Side-chain changes in an antibody Fv designed against the ribonuclease P protein

The target was the ribonuclease P protein component from Gammaproteobacteria, with the sequence: MRNPKKKNPNLTKLFSCKSFRVLKKDNGDGFEVSISKKYFKLAVDRNKIKRRIKEIIRKNGYSDFLSNGFVFSVFRPFAELSYENANKEIQEAIEEIKKIS

The starting Fv, its heavy (H:) and light (L:) chains each numbered sequentially, was: VH: QVQLVQSGAEVKKPGSSVKVSCKASGYTFTRYAINWVRQAPGQGLEWMGWILPLHGAAYYNPKFKGRVTITADKSTSTAYMELSSLRSEDTAVYYCARLGFDDDEAYWGQGTTVTVSS VL: DIVMTQSPDSLAVSLGERATINCRSSQSLLDEFGDNELEWYQQKPGQPPKLLIYKASSRASGVPDRFSGSGSGTDFTLTISSLQAEDVAVYYCFHDFNLIATFGGGTKVEIK

Co-folded model of the target and the binder:
Amino acid sequence: MRNPKKKNPNLTKLFSCKSFRVLKKDNGDGFEVSISKKYFKLAVDRNKIKRRIKEIIRKNGYSDFLSNGFVFSVFRPFAELSYENANKEIQEAIEEIKKIS
Amino acid sequence: QVQLVQSGAEVKKPGSSVKVSCKASGYTFTRYAINWVRQAPGQGLEWMGWILPLHGAAYYNPKFKGRVTITADKSTSTAYMELSSLRSEDTAVYYCARLGFDDDEAYWGQGTTVTVSS
Amino acid sequence: DIVMTQSPDSLAVSLGERATINCRSSQSLLDEFGDNELEWYQQKPGQPPKLLIYKASSRASGVPDRFSGSGSGTDFTLTISSLQAEDVAVYYCFHDFNLIATFGGGTKVEIK
């Protein structure tokens, strides 16, 4: 018996837009920012993106998203955002995710 | 029930500008990018740019930089594309679209014919 | 920039026969999660395009089983297993390259 079509094992997509995707590991812990080396070749740029995301999450009181298996998968448009616009996009994403739970 | 409804056909003279509207309904307008795509008679699809209405940042095909302005009005759920310094080769059907990046759905407006002639 | 090259530019196929359309990208379209971020659109005369295939191989809602997508990385194929009269259209591959997006040049499918 073949499996019916299913989502990627151990990861559930919670939110997606042009700038990033938010996923959650089933029964996972920790926090991850996934940044494609295909689009972001310099480690300094990838680390800057990681720091920005963590700072926005913490500053807005979303610290529960810095654990419990959340994964932020980042695309090139995110790097083109001002801090203010990145903040708006992350806030919208987290508030939409909260509506699901 | 997602719909993108565009403004009507335009006839323009070379050197002028055209502004096409795209009214969105049936979904949260600020959540998804709106793309603009054109198609000259007998030709393929050509991507022009996109905007995220949440904050109004827009990104353009380099071929059109300096001539295309894409905007969005959150209060009316309407996106706009303005093309300036029109030439005869800008004669085309112009589409707005909610193209899937990571999405199994795509929605297109009905198209707006822009004719540029003396 | 990613270049999307379709072949052939046009093809004529008898009713009930197989049509095969190819799309090649200048860079891999495979993401970190194993998904190929390639779409196929169908455009009939006088109509806006319609999504047929997303993630290289998944059919959009309402798309008949005779349409299938395959391929990975840089080489992709749209197959119409038994061409019907209503399948006369131009077919485009499409990739959203983060900040910019691009369509292939299109493949016109006709009845022989």

All structures and outcomes described here were computational predictions, and none was tested by experiment.

The first variant changed W to D at position H:50, where the tryptophan had rested against K18 and P77 of the target (whose residues carry no prefix). Predicted binding was weaker than for the starting design. The aspartate formed a salt bridge with K18 but did not reach P77, and H:A33 and H:F101 lost contact with K18. A charge pair apparently could not replace the broad surface of the ring.

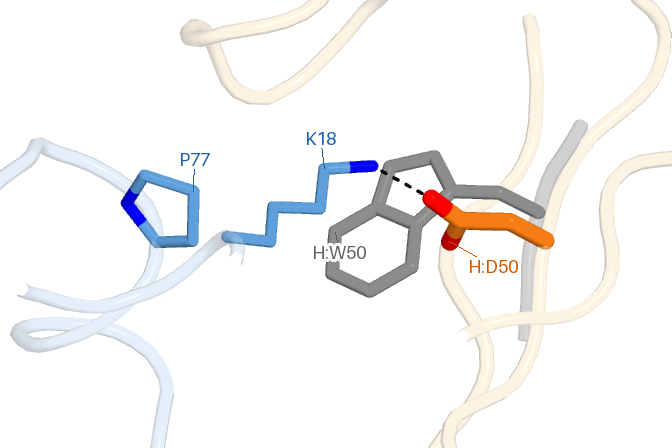
W to D at position H:50 beside K18 and P77, with the old side chain gray, the new one orange and target residues blue. Only one of the repeated predictions is pictured each time, with dashes for its possible hydrogen bonds; the text counts only contacts that most of the models share.

The next variant combined L to V at position H:52, F to L at position H:101 and F to I at position L:33. H:L52 had touched E89, H:F101 had met C17, K18 and F75, and L:F33 had covered L11, L23 and S73. Together the changes were predicted to stabilize the complex, and this became the best design so far. H:V52 only grazed E89, H:L101 kept C17, and L:I33 kept L11 and L23, while L:F97 gained F75. Smaller hydrophobic side chains may have fitted more comfortably, although no single change could be credited.

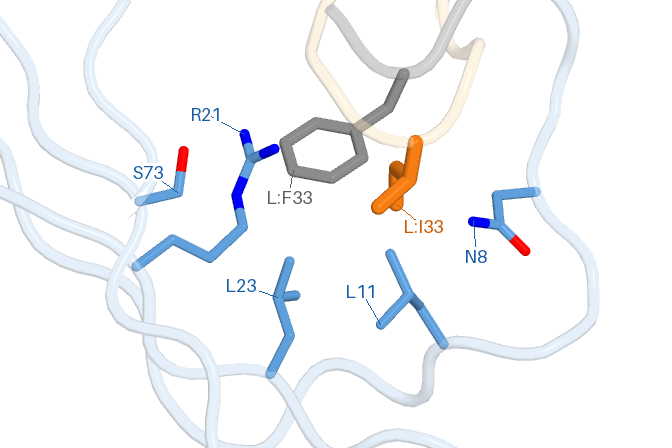
F to I at position L:33, near target L11, L23 and S73.

On that background, R was changed to K at position H:31. The arginine had lain against F15 and hydrogen-bonded to the backbone of S16. Predicted binding became much weaker. The lysine left both partners for a salt bridge with E96, suggesting that the site depended on the flat, hydrogen-bonding guanidinium group more than on positive charge alone.

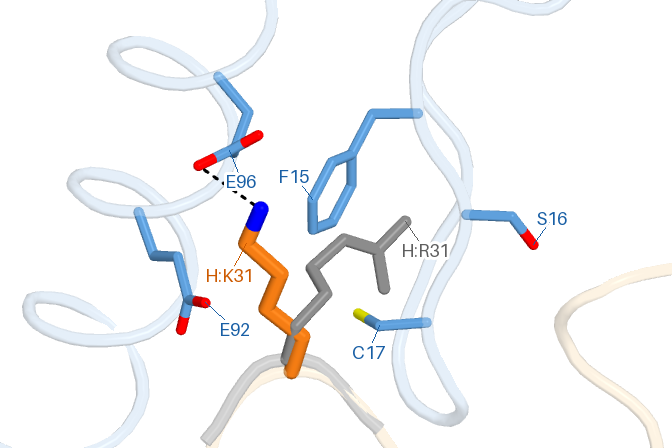
R to K at position H:31, with target F15, S16 and E96.

Another variant made H to V at position H:55, D to I at position L:35 and N to H at position L:98. H:H55 had touched N85 and hydrogen-bonded to E89, L:D35 had lacked a regular partner, and L:N98 had hydrogen-bonded to R76. Predicted binding was essentially unchanged, and the changes were not kept. The valine met N85, K88 and E89, the isoleucine brushed R21, and the histidine lay against F75 and P77. New packing may have offset the lost hydrogen bonds.

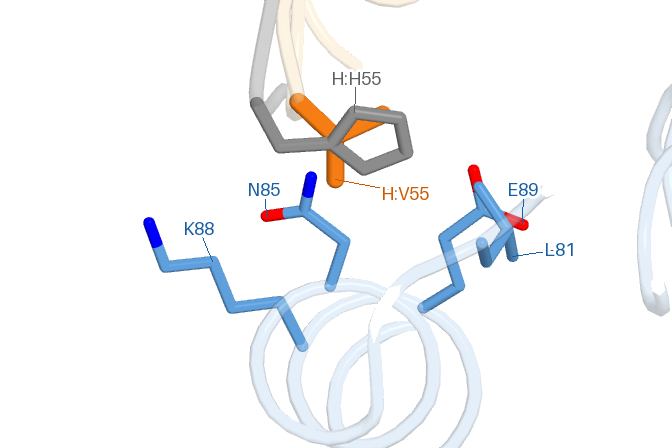
H to V at position H:55, with target N85, K88 and E89.

L to D at position H:54 replaced a leucine that lay across the helical residues K88, E89 and E92. This was predicted to destabilize the complex greatly. The variant could not be placed reliably on the target, so its contacts were unknown. Plausibly, it had exchanged nonpolar packing for repulsion from the glutamates.

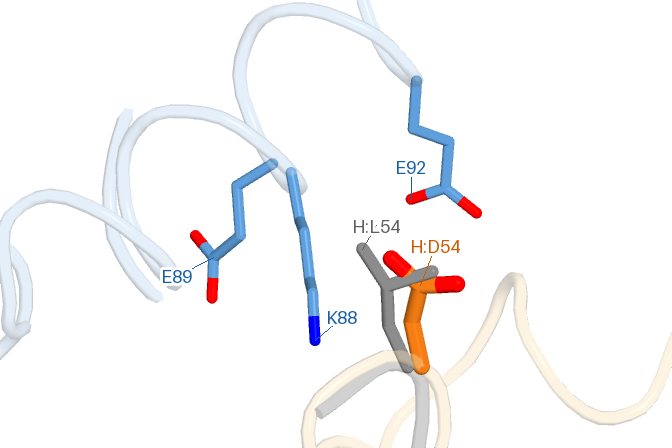
L to D at position H:54, overlaid on the earlier design's pose beside target K88, E89 and E92.

The light chain then received I to V at position L:33, D to M at position L:35 and L to I at position L:99. L:I33 had touched L11 and L23, L:D35 nothing consistently, and L:L99 both R76 and P77. Predicted binding stayed level with the best design so far, which was retained. The valine lost L11, the methionine reached R21 and the isoleucine added E80, so small gains and losses may have cancelled.

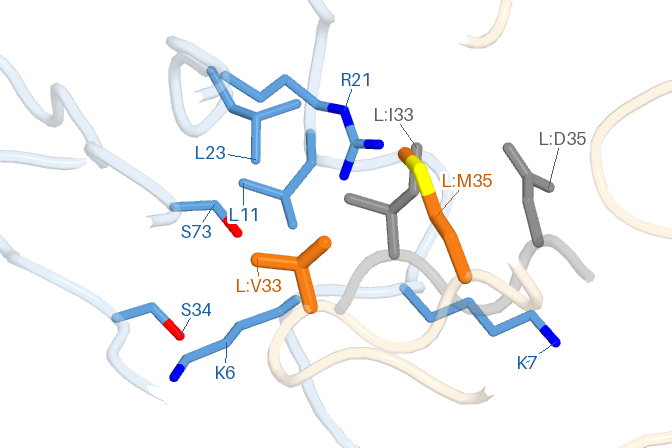
I to V at position L:33 and D to M at position L:35, near target L11, R21 and L23.

L to F at position H:101 was tried with D to S at position L:31 and N to S at position L:98. The outgoing residues had provided, respectively, contact with C17, a salt bridge to R21 and a hydrogen bond to R76. The result was weaker predicted binding. The phenylalanine met F75 instead of C17, L:S31 found no lasting partner, and L:S98 touched R76 without the hydrogen bond. Loss of the polar interactions was a likely, but not isolated, cause.

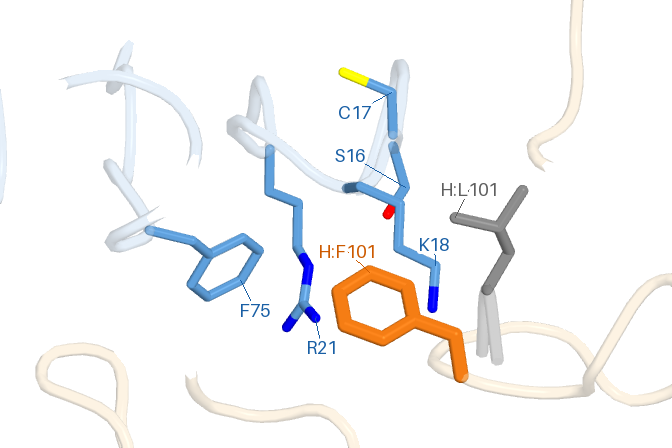
L to F at position H:101, with target C17, K18 and F75.

S to T at position L:28 altered a residue whose backbone hydrogen-bonded to K38. It made no appreciable difference to predicted binding and was not carried forward. Threonine preserved the bond, as might be expected of an interaction made through the main chain.

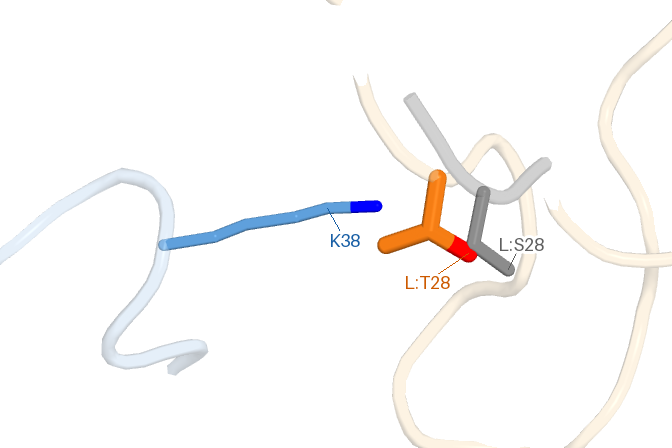
S to T at position L:28, beside target K38.

The following variant joined H to T at position H:55, I to F at position L:33 and F to W at position L:97. The histidine had engaged N85 and E89, the isoleucine L11 and L23, and the phenylalanine F75. The combination was predicted to destabilize the complex severely. H:T55 stayed against the helix without the hydrogen bond to E89, L:F33 added S73, and L:W97 added K38 and Y39, while L:K55 came near the similarly charged R21. Crowding or repulsion may have contributed, but the contacts did not explain so large a loss.

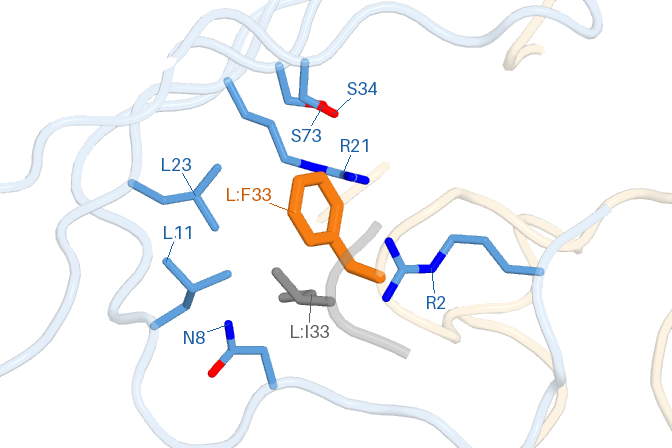
I to F at position L:33, among target L11, R21, L23 and S73.

V to L at position H:52 came next, with D to G at position H:102 and L to N at position L:99. H:V52 had grazed E89, H:D102 had formed salt bridges with K13 and R21, and L:L99 had rested on R76 and P77. Predicted binding was far weaker, and no dependable arrangement of the complex emerged. Removing the carboxylate from between basic residues was a plausible cause, though the loss of nonpolar surface at L:99 could also have mattered.

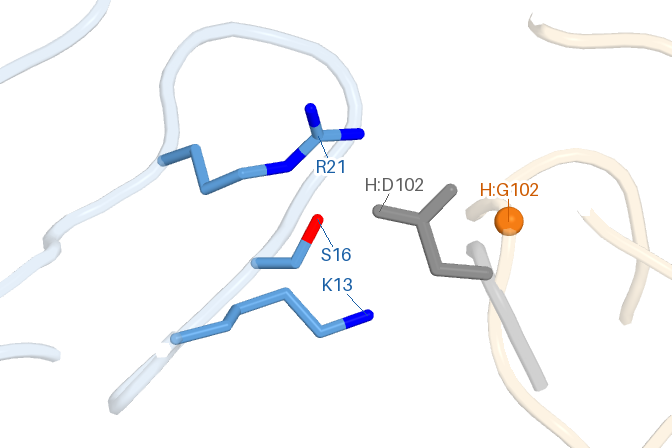
D to G at position H:102, with target K13, S16 and R21.

V to R at position H:52 was then made alone, replacing the valine that scarcely reached E89. Predicted binding was stronger, and the variant became the best design so far. The arginine formed salt bridges with E89 and E92. Its length and positive charge probably suited this acidic face of the helix, to which valine had offered little.

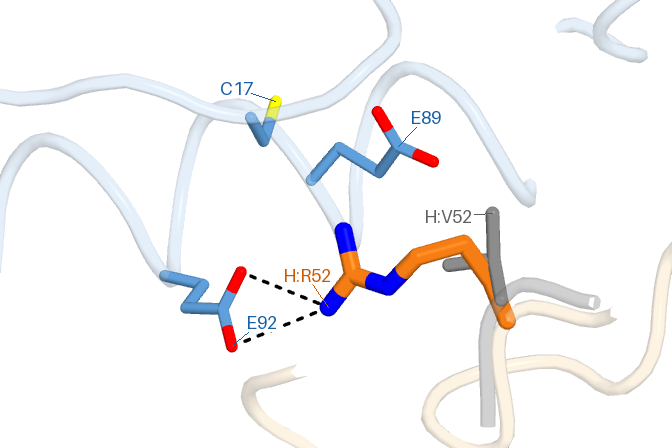
V to R at position H:52, with target C17, E89 and E92.

With that arginine in place, a variant introduced R to D at position H:31, K to G at position L:55 and D to T at position L:96. H:R31 had engaged F15 and S16, L:K55 had sat near the like charge of K13, and L:D96 had paired with K18. These changes were predicted to destabilize the complex markedly, and the binder's position became uncertain. Any relief of repulsion at K13 was presumably outweighed by removing the partners of F15, S16 and K18.

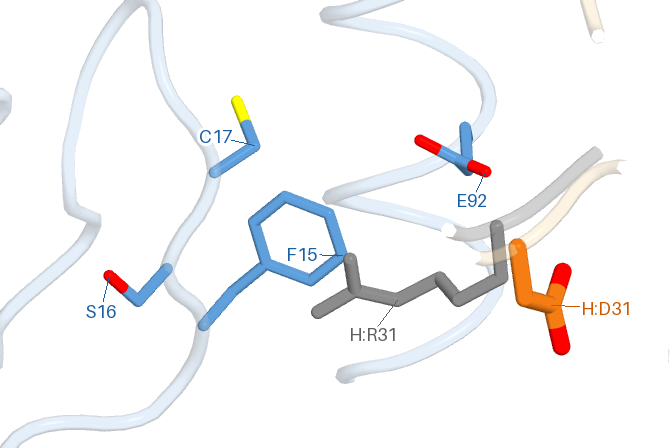
R to D at position H:31, superimposed on the earlier design's pose near target F15, S16 and E92.

N to G at position L:98 removed a side chain that by then made only glancing contact with R76. Predicted binding weakened. The glycine lightly touched R76 and P77, and L:D35 gained a salt bridge with R21, so the contacts did not account for the result. Greater flexibility of the loop was one possible explanation.

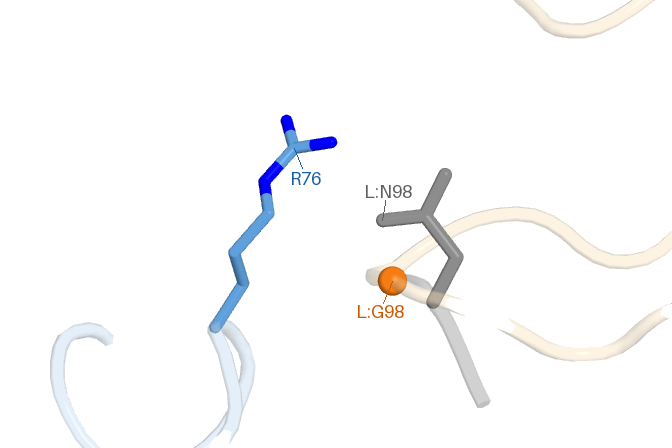
N to G at position L:98, beside target R76.

H to S at position H:55 was combined with G to A at position H:100 and D to E at position L:31. The histidine had contacted N85 and E89, the glycine had no consistent partner, and the aspartate had paired with R21. Much weaker predicted binding followed. The serine kept only N85, the alanine remained unengaged, and the glutamate lay against F75 instead of pairing with R21. H:D102 also lost its salt bridge to K13, and L:I33 its contact with L23, suggesting a disturbance that spread across the interface.

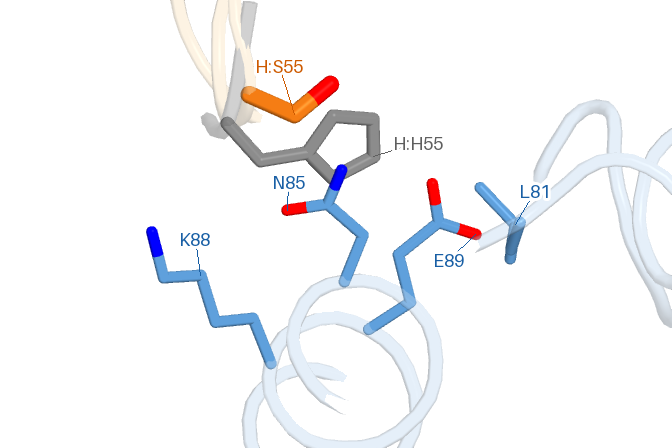
H to S at position H:55, near target N85, K88 and E89.

A further variant carried R to D at position H:52, H to V at position H:55 and D to N at position L:31. The arginine had bridged E89 and E92, the histidine had met N85 and E89, and the aspartate had paired with R21. This set was predicted to destabilize the complex. H:D52 placed a negative charge near E89, H:V55 lay along the helix, and L:N31 only brushed R21. Since valine at H:55 had been tolerated in an earlier combination, the altered charges were the likelier cause.

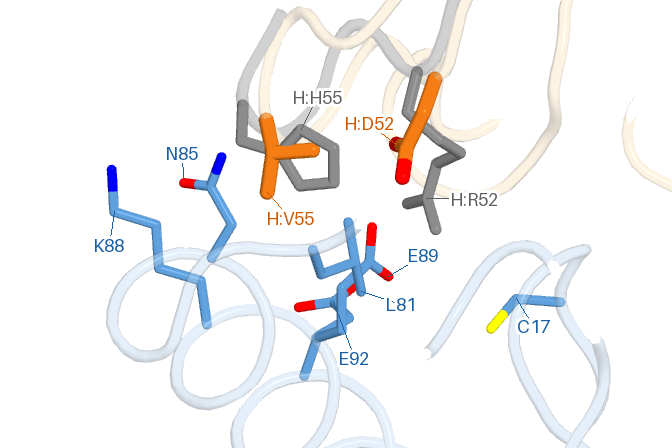
H to V at position H:55 and R to D at position H:52, with target N85, K88, E89 and E92.

The heavy chain next received T to H at position H:30, R to Y at position H:52 and L to V at position H:54. The threonine had grazed E92, the arginine had paired with E89 and E92, and the leucine had spanned K88, E89 and E92. Predicted binding was weaker than for the best design so far. H:H30 hydrogen-bonded to E92 and H:Y52 touched C17 and E89, while H:V54 retained only E92. The new contacts seemingly did not repay the lost salt bridges and reduced packing.

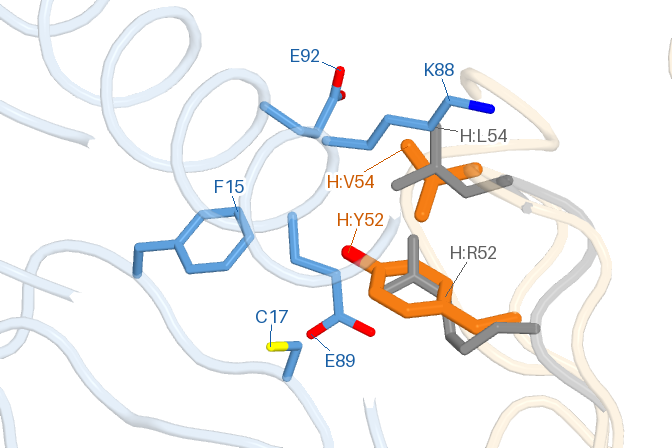
R to Y at position H:52 and L to V at position H:54, with target C17, K88, E89 and E92.

L to E at position L:30 replaced a leucine with no persistent target contact. Predicted binding remained about the same, and the leucine was kept. The glutamate merely skimmed K7 and K38, probably too loosely for their opposite charge to help.

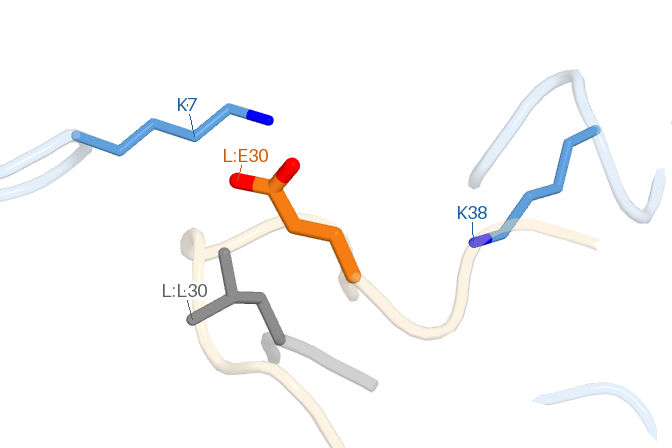
L to E at position L:30, near target K7 and K38.

T to N at position H:30 was tested with Y to W at position H:59 and G to Q at position L:34. The threonine had lightly touched E92, the tyrosine had rested on E80, and the glycine had brushed K5 and K6. The changes were predicted neither to stabilize nor to destabilize the complex appreciably, and were not adopted. H:N30 still grazed E92, H:W59 met P77 and L81 and hydrogen-bonded to E80, and L:Q34 lay along K5, K6 and K7, hydrogen-bonding to the K5 backbone. Why these added contacts brought no benefit was unclear.

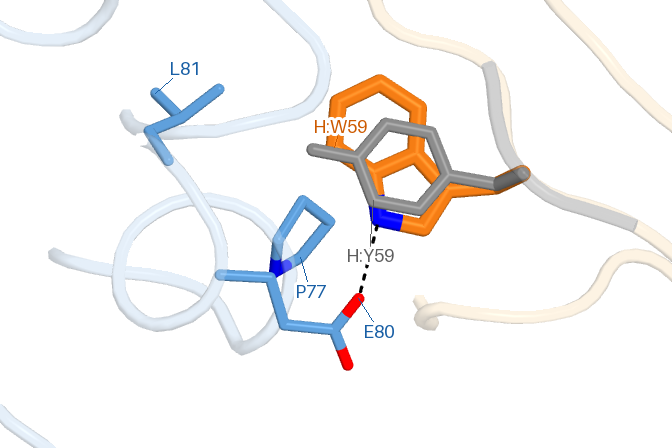
Y to W at position H:59, with target P77, E80 and L81.

The best design overall thus differed from the start by L to R at position H:52, F to L at position H:101 and F to I at position L:33. Its predicted binding was stronger than that of the starting design, and its interface was modelled with moderate confidence. Its sequence was: VH: QVQLVQSGAEVKKPGSSVKVSCKASGYTFTRYAINWVRQAPGQGLEWMGWIRPLHGAAYYNPKFKGRVTITADKSTSTAYMELSSLRSEDTAVYYCARLGLDDDEAYWGQGTTVTVSS VL: DIVMTQSPDSLAVSLGERATINCRSSQSLLDEIGDNELEWYQQKPGQPPKLLIYKASSRASGVPDRFSGSGSGTDFTLTISSLQAEDVAVYYCFHDFNLIATFGGGTKVEIK

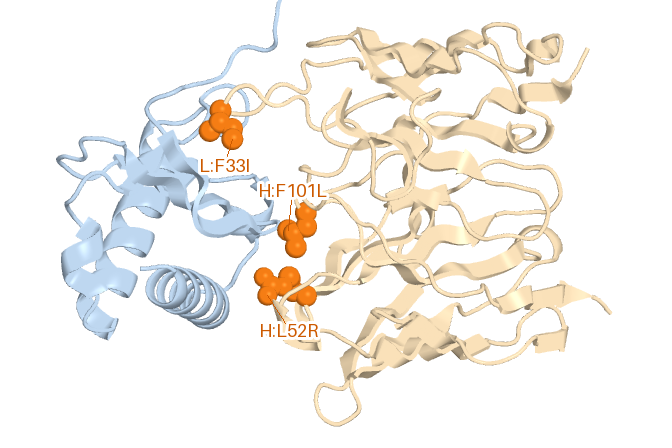
The whole final complex, with the target pale blue, the binder pale orange and side chains that differ from the start as orange spheres.

Taken together, the predictions favored a binder that matched differently charged regions of the target. The helix bearing E89 and E92 was best served by a long, positive arginine at H:52, the only improvement traced to a single change, beside a nonpolar leucine at H:54. The basic strands were met by aspartates, with H:D102 facing K13 and R21, L:D31 facing R21 and L:D96 facing K18. Every variant that replaced one of these had weaker predicted binding, although each also carried other changes.

The predictions also favored particular shapes: arginine at H:31 against F15 and S16, tryptophan at H:50 over K18 and P77, and, on the evidence of combined changes, medium-sized aliphatic residues at H:101, L:33 and L:99. They argued against aspartate at H:50 or H:54, lysine at H:31 and glycine at L:98, and less directly against aspartate at H:52 and small polar residues at H:55. Additional contacts around K5 to K7 and E80 brought no evident predicted gain, and a new salt bridge was not favored when it came at the expense of established packing.